Fitting a minibinder to a strand of 4-hydroxybenzoyl-CoA thioesterase

An exposed beta strand offers backbone hydrogen bonds that almost any sequence could satisfy, so a binder must recognize it through the surrounding side chains. At this site on 4-hydroxybenzoyl-CoA thioesterase from Actinomycetes, those side chains posed a mixed problem: acidic, basic, aromatic and small nonpolar groups lay close together along a strand and a neighboring helix. All structures and binding effects described here were computed, and only experiments could confirm them.

Target sequence: MLAGMEYTSADFPLHWPVQTRWTDNDMFGHLNNAIYYQLFDTAINAWIDTRVGVDPMTAPWLGVVAESSCRYLAELKFPSDLVVGLAVTRLGTSSVTYRTGLWADGGPVAAVGTWVHVYVDRENRKSMPIPGAIRELLATITLE

Starting minibinder, 81 residues long: SILAAIAAAESDDEFRALLSELEKDRGFRVEFESNDDDDDDDSGSGYFYVRFSFTGSITPERLDEMEDARRAVYAYLARRR

Backbone model:
Amino acid sequence: MLAGMEYTSADFPLHWPVQTRWTDNDMFGHLNNAIYYQLFDTAINAWIDTRVGVDPMTAPWLGVVAESSCRYLAELKFPSDLVVGLAVTRLGTSSVTYRTGLWADGGPVAAVGTWVHVYVDRENRKSMPIPGAIRELLATITLE
Amino acid sequence: SILAAIAAAESDDEFRALLSELEKDRGFRVEFESNDDDDDDDSGSGYFYVRFSFTGSITPERLDEMEDARRAVYAYLARRR
Repeated sequence: MLAGMEYTSADFPLHWPVQTRWTDNDMFGHLNNAIYYQLFDTAINAWIDTRVGVDPMTAPWLGVVAESSCRYLAELKFPSDLVVGLAVTRLGTSSVTYRTGLWADGGPVAAVGTWVHVYVDRENRKSMPIPGAIRELLATITLE
Repeated sequence: SILAAIAAAESDDEFRALLSELEKDRGFRVEFESNDDDDDDDSGSGYFYVRFSFTGSITPERLDEMEDARRAVYAYLARRR
């Protein structure tokens, strides 16, 4: 992750707009450090849910976060029109690794991270292959 | 519990010590690096890195426990300055 400062928005095939809220900021008007993780998690799940159309409450599988990292390059302030950037850097049998980015619309990348989902059976929680519809969607943003 | 202590930590030194105990006790590695030097940083340019991973086998129970650990770490980070 030492190379995170060299990324631009063009390095992320998917751009997911997000809005900040009053409570997302610390007492000095900066985004709360933990909110960045929530923005990445929300964007990934919302993208999959809206594009695949499977109800996450009833799906027989879960994508669980097995690993994550984030390098905070610059603070962002409220109010901001933010963009989450997503790319898939590795597409395995049961796991997927994303590169995540966050920036204010029109601005430079302010945070870069990695996100690893492992797919598991909802009932027994054992790892399973990535569901086919999800795999097809992930392939559309997979880097070579 | 160790997770409650992590969430309530009062300094980066205490936080780092608790993260070391978490890895030793439960195998959840949390790497934390910061650059909060007082004079070189504009007040709006906080810079840090955090990474969550496992040091041992991944099982369904351990995934649930990692989520609890993640929430405790974020509780600290949310109020960290």

In the starting model, the binder's second strand paired with the target, with F48, V50 and F52 making backbone hydrogen bonds to target Y72, C70 and S68, respectively. The binder's third helix reached from target V64 and R125 at one end to target A34 and Y37 toward the other. Below, residues belong to the binder unless identified as the target's, and each round was built on, and compared with, the best design so far.

Round 1 made the change F48L+Y49E+Y74F, and the binder's predicted hold on the target loosened. F48 had rested against target N33 and Y72, Y49 against target S69, C70 and R71, and Y74 against target A34 and Y37. The variant could not be placed reliably, and with three contact residues altered together, the loss could not be assigned to any one.

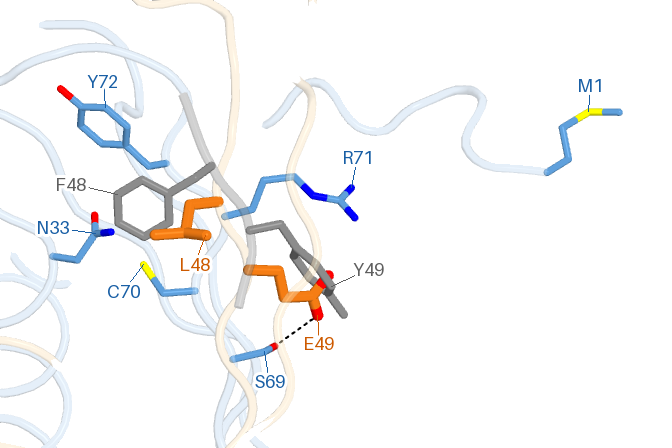
Y49E and F48L near target N33, R71 and Y72, with old side chains gray, new ones orange and target residues blue. The close-ups each come from a single predicted structure, whose polar contacts are dashed; the text counts only contacts that most of the models share.

Carrying F48L alone in round 2, the modelled complex appeared less stable than the starting one, and its binding geometry was uncertain. Leucine is hydrophobic but lacks phenylalanine's flat ring, which probably fitted better against the amide of target N33 and the ring of target Y72. This mutation could have been enough to explain round 1.

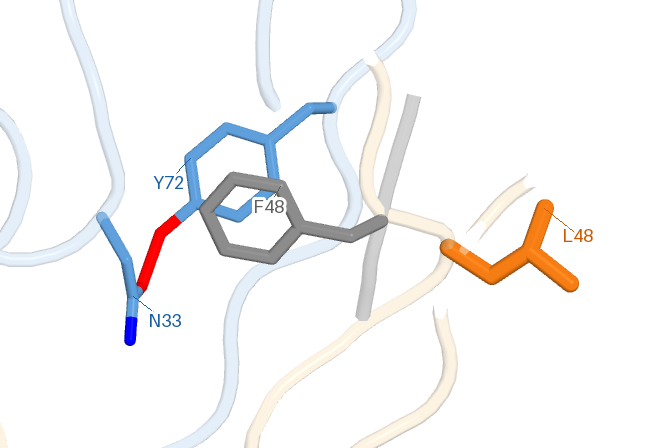
F48L beside target N33 and Y72.

In round 3, predicted affinity for the F48L+R51F+F52R variant went down. Besides removing the ring at position 48, it took away the charge that R51 had paired with target E67 and put a charge at position 52, whose backbone had bonded to target S68. No dependable pose emerged, and F48L obscured whatever the other two mutations did.

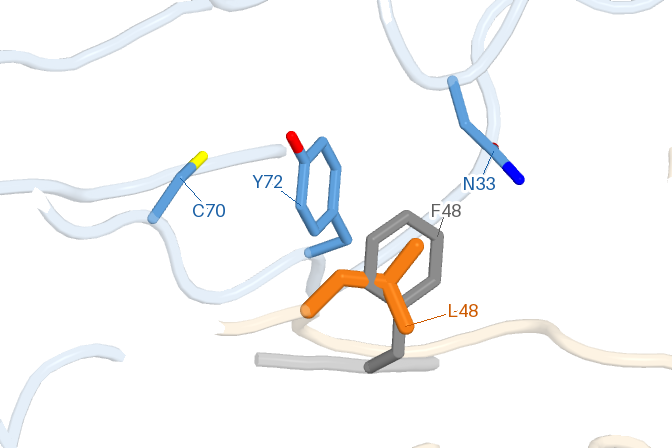
F48L near target N33, C70 and Y72, with the variant laid onto the earlier design's pose.

Round 4 tested Y49E alone, which amounted to a neutral mutation for predicted binding. The tyrosine had lain across target S69, C70 and R71, whereas the glutamate leaned only on target R71 and formed a salt bridge with it. The charge pair may have just compensated for the lost packing. The starting sequence remained the best design so far.

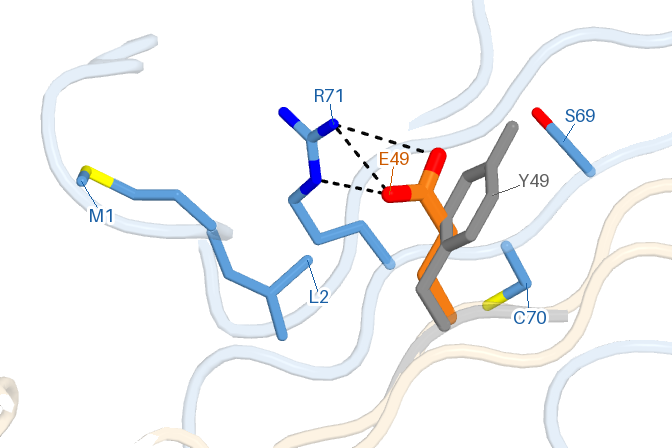
Y49E beside target S69, C70 and R71.

The change in round 5 was F48Q, and the computed hold was looser. The model no longer settled on a binding mode. Neither polar glutamine nor nonpolar leucine had replaced phenylalanine successfully, which strengthened the inference that the surface formed by target N33 and Y72 favored an aromatic ring.

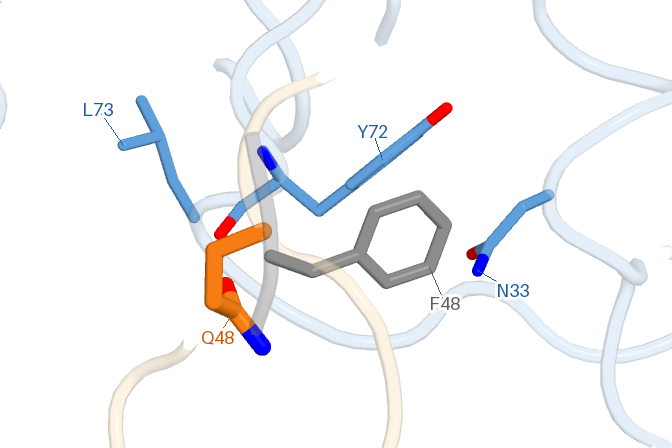
F48Q near target N33, Y72 and L73.

With R70A in round 6, the complex was predicted to be less stable. From the third helix, R70 had both lain against target Y37 and hydrogen-bonded to it. An alanine methyl group is too short to reproduce that packing and cannot donate the bond, a plausible explanation, although the variant gave no trustworthy pose to inspect.

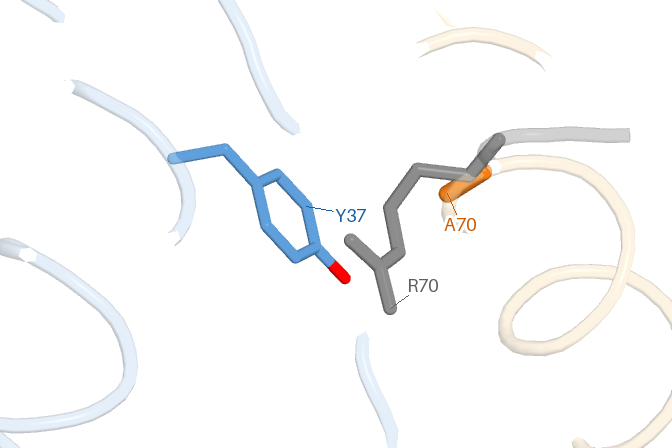
R70A beside target Y37.

In round 7, predicted affinity for G46P+Y49E+S53A went up. E49 formed its salt bridge with target R71, A53 kept the serine's contact with target E67, and P46, in the loop before the strand, only grazed target Y72 and L73. Elsewhere, F54 gained a backbone hydrogen bond with target A66, I58 met target V64, and the L77 backbone bonded to target N33.

Since Y49E alone had been neutral, the gain probably required at least one of its companions. Proline can stiffen a loop, and alanine is easier to desolvate than serine, but neither was tested separately. All three mutations were carried forward.

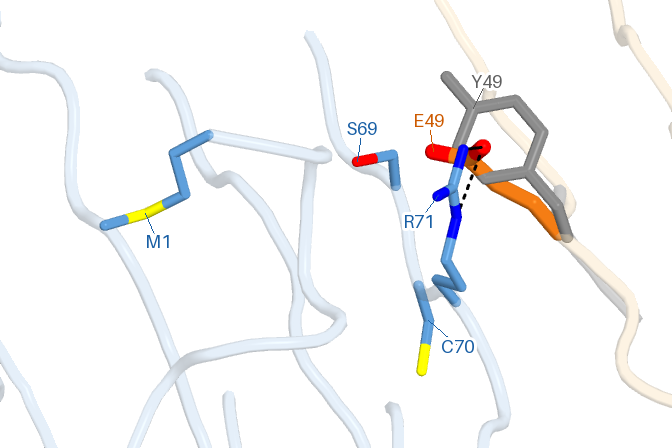
Y49E with target S69, C70 and R71.

Round 8 brought V50I+P60A+L63R, a downgrade to predicted binding. I50 kept the backbone bond to target C70, but A60 lost the proline's contact with target R125, and R63 placed a charged side chain where leucine had met nonpolar target V64. New contacts from I58 to target V118 and from Y74 to target Y72 appeared, while the L77 bond to target N33 vanished. The helix may have shifted unfavorably, and the set was dropped.

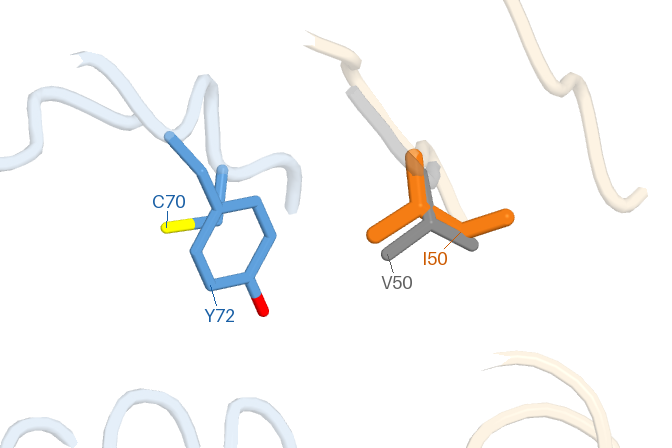
V50I near target C70 and Y72.

Round 9 changed the binder's third helix with E67S+R70F+L77Q, and the predicted hold became far looser. The binder's own E67 had made no steady contact, while R70 had bonded to target Y37 and the L77 backbone to target N33. The variant had no reliable placement. Losing R70 may have mattered, as in round 6, but the other mutations could have contributed.

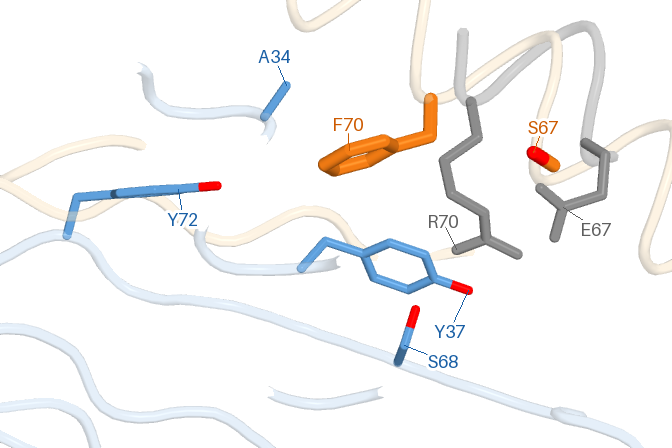
R70F and E67S near target A34, Y37, S68 and Y72, with the variant laid onto the earlier design's pose.

Carrying F54M+Y74W+R81L in round 10, the modelled complex appeared less stable than the best design so far. M54 kept its backbone bond with target A66 but lost the packing there. W74 touched target A34 without the tyrosine's contacts to target N33 and Y37, the terminal L81 only brushed target N33, and the L77 bond was lost. Poorer packing was a likely cause, and the larger ring had not brought broader contact.

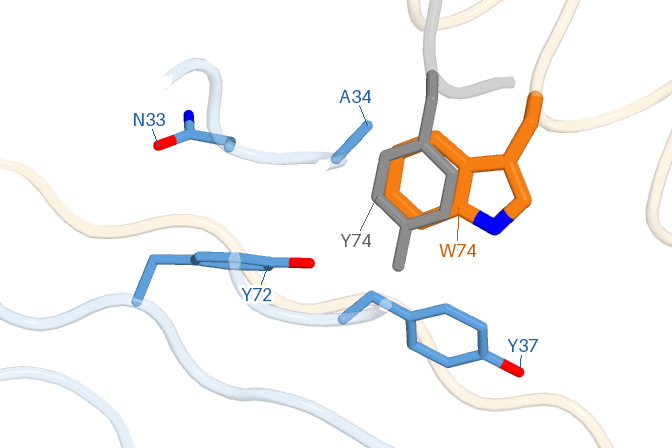
Y74W among target N33, A34, Y37 and Y72.

In round 11, predicted affinity for P46N+V50I+L77S fell. N46 remained at the fringe of target Y72 and L73, I50 still paired with target C70, and S77 hydrogen-bonded to target N33, as the leucine's backbone had. These nearly unchanged contacts did not explain the decline.

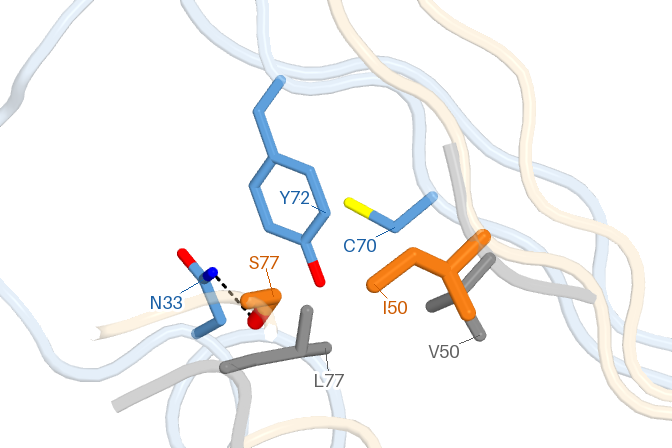
V50I and L77S near target N33, C70 and Y72.

Round 12 tested F54Y, which counted as a downgrade to computed binding. Like phenylalanine, tyrosine lay against target A66 and shared a backbone bond with it, so the contacts revealed no reason for the loss. The round 7 variant remained the best design so far.

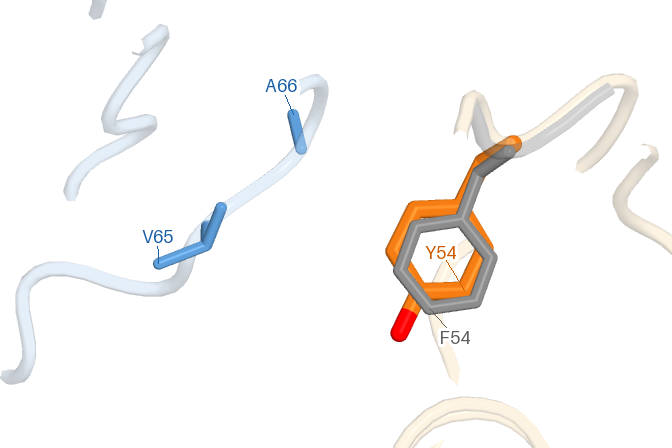
F54Y beside target V65 and A66.

The change in round 13 was Y74F, and the predicted hold tightened. The ring still sat against target N33, A34 and Y37, but its surroundings rearranged. Target Y37 lost its hydrogen bond with R70, gained one with the V50 backbone and came into contact with F52, while the L77 bond to target N33 disappeared.

Removing the hydroxyl probably let the rings settle together more comfortably. Y74F was kept, and it carried a general lesson: the same mutation had been part of the losing set in round 1, so a poor combination need not condemn every member.

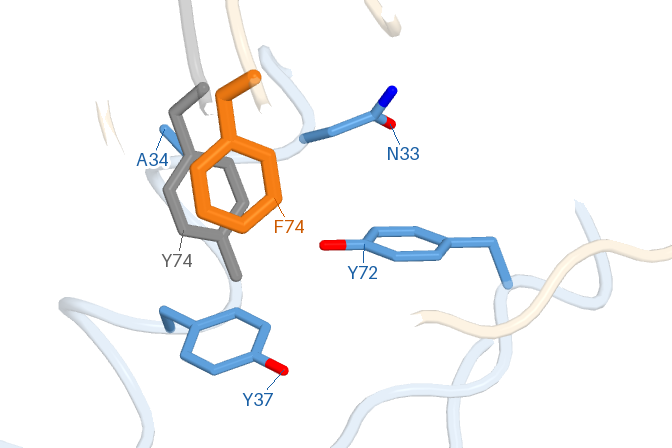
Y74F among target N33, A34, Y37 and Y72.

With A5R+S45P+F54Y in round 14, the complex was predicted to be more stable. Neither position 5 in the first helix nor position 45 in the loop touched the target steadily, before or after. Y54 stayed against target A66 but lost its backbone bond, so the contacts did not account for the gain. Because F54Y alone had fared worse, its companions or the new F74 background may have made the difference. All three were carried forward.

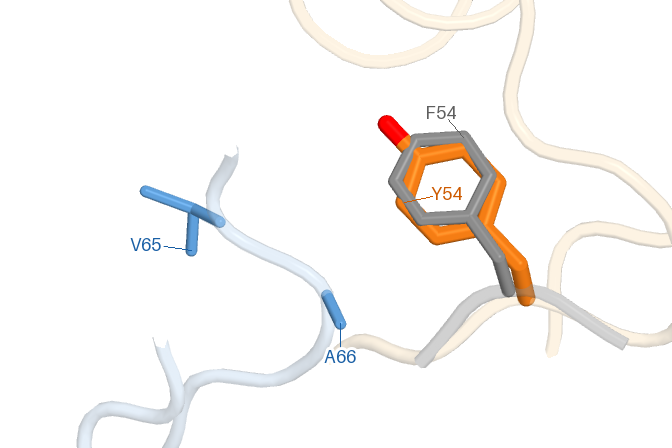
F54Y with target V65 and A66.

In round 15, predicted affinity for D37P+Y47F+P60D stayed about the same. Binder position 37 remained without a steady contact, F47 kept target R71 but let go of target L73, and D60 replaced the proline's packing against target R125 with a salt bridge. As in round 4, a new charge pair came with no net gain, perhaps because exposed charges are already well satisfied by water. The set was not kept.

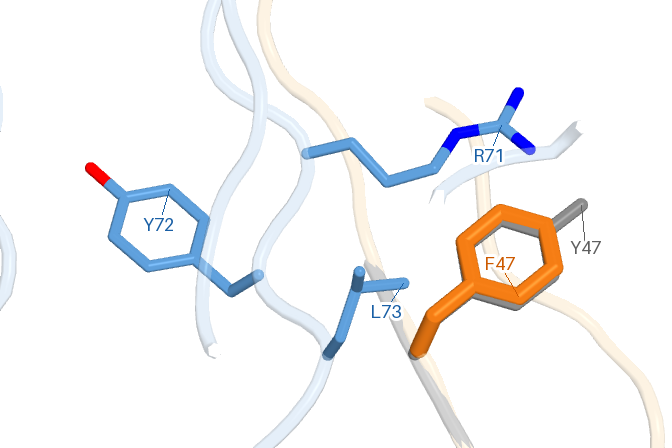
Y47F near target R71, Y72 and L73.

Round 16 brought Y47N+V50T+F74W, a large downgrade to predicted binding that left the pose unresolved. Y47 had covered target R71 and L73, while V50 and F74 had both pressed against target Y37. Asparagine removed a ring, threonine introduced a hydroxyl at a nonpolar contact, and tryptophan added bulk. Any of these might have disturbed the fit.

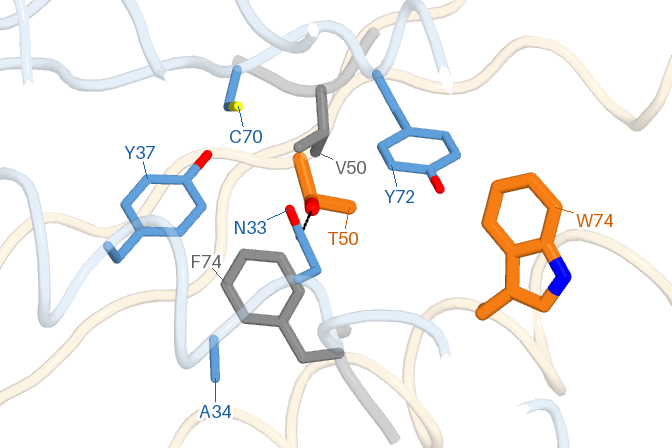
V50T and F74W near target N33, A34, Y37, C70 and Y72.

Round 17 made the change R16N+E23G+R81H, and the computed hold was tighter. Positions 16 and 23 in the second helix had no steady target contact in either form, and H81 came only into glancing reach of target N33 and E75. Y54 regained its backbone bond with target A66, while the V50 bond to target Y37 and the P60 contact with target R125 were lost. The contacts offered no clear explanation, so the benefit may have been indirect. The three mutations were kept.

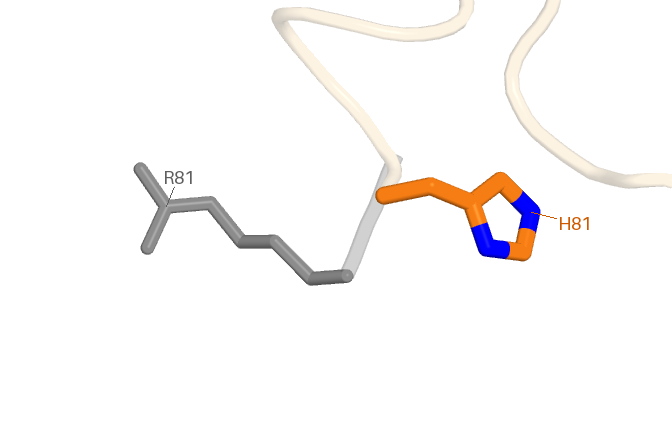
R81H, with the old binder laid onto the new pose and no target residue close enough to be drawn.

The round 17 variant was the best overall, with far better predicted binding than the start and a confidently modelled interface. It carried A5R+R16N+E23G+S45P+G46P+Y49E+S53A+F54Y+Y74F+R81H.

Final sequence: SILARIAAAESDDEFNALLSELGKDRGFRVEFESNDDDDDDDSGPPYFEVRFAYTGSITPERLDEMEDARRAVFAYLARRH

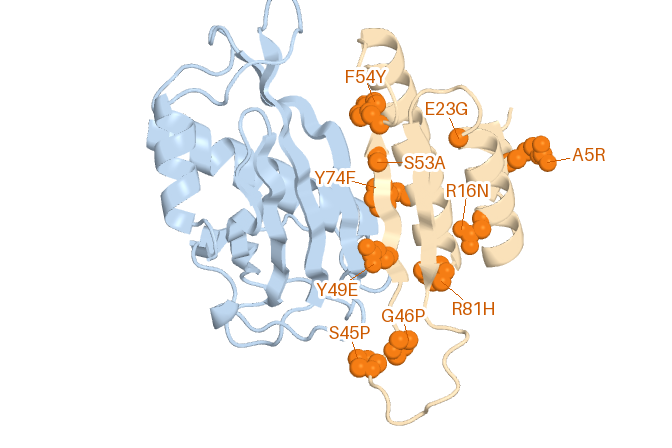
The whole final complex, with the target pale blue, the binder pale orange and side chains that differ from the start as orange spheres.

Taken together, the predictions favored a binder strand whose positions 48, 50, 52 and 54 paired with the backbone of target Y72, C70, S68 and A66. The clearest side-chain preferences were phenylalanine at 48, against target N33 and Y72, and phenylalanine at 74, against target N33, A34 and Y37. F52 also met target Y37, while a ring at 54 and I58 together covered target A66 and V64. Complementary charges lined the strand, with R51 and the small A53 facing target E67, and E33 and E49 bridging to target R71 alongside Y47, although an added salt bridge was not enough by itself to raise predicted affinity. Prolines at 45 and 46 appeared in improved designs, but only in combinations.

The predictions disfavored leucine or glutamine at 48 and, at least while Y74 was present, alanine in place of R70. Tryptophan at 74 and isoleucine or threonine at 50 occurred only in losing combinations, which made them suspect without isolating their effects. Above all, the models favored intact strand pairing with well-fitted aromatic rings around target N33, Y37 and Y72.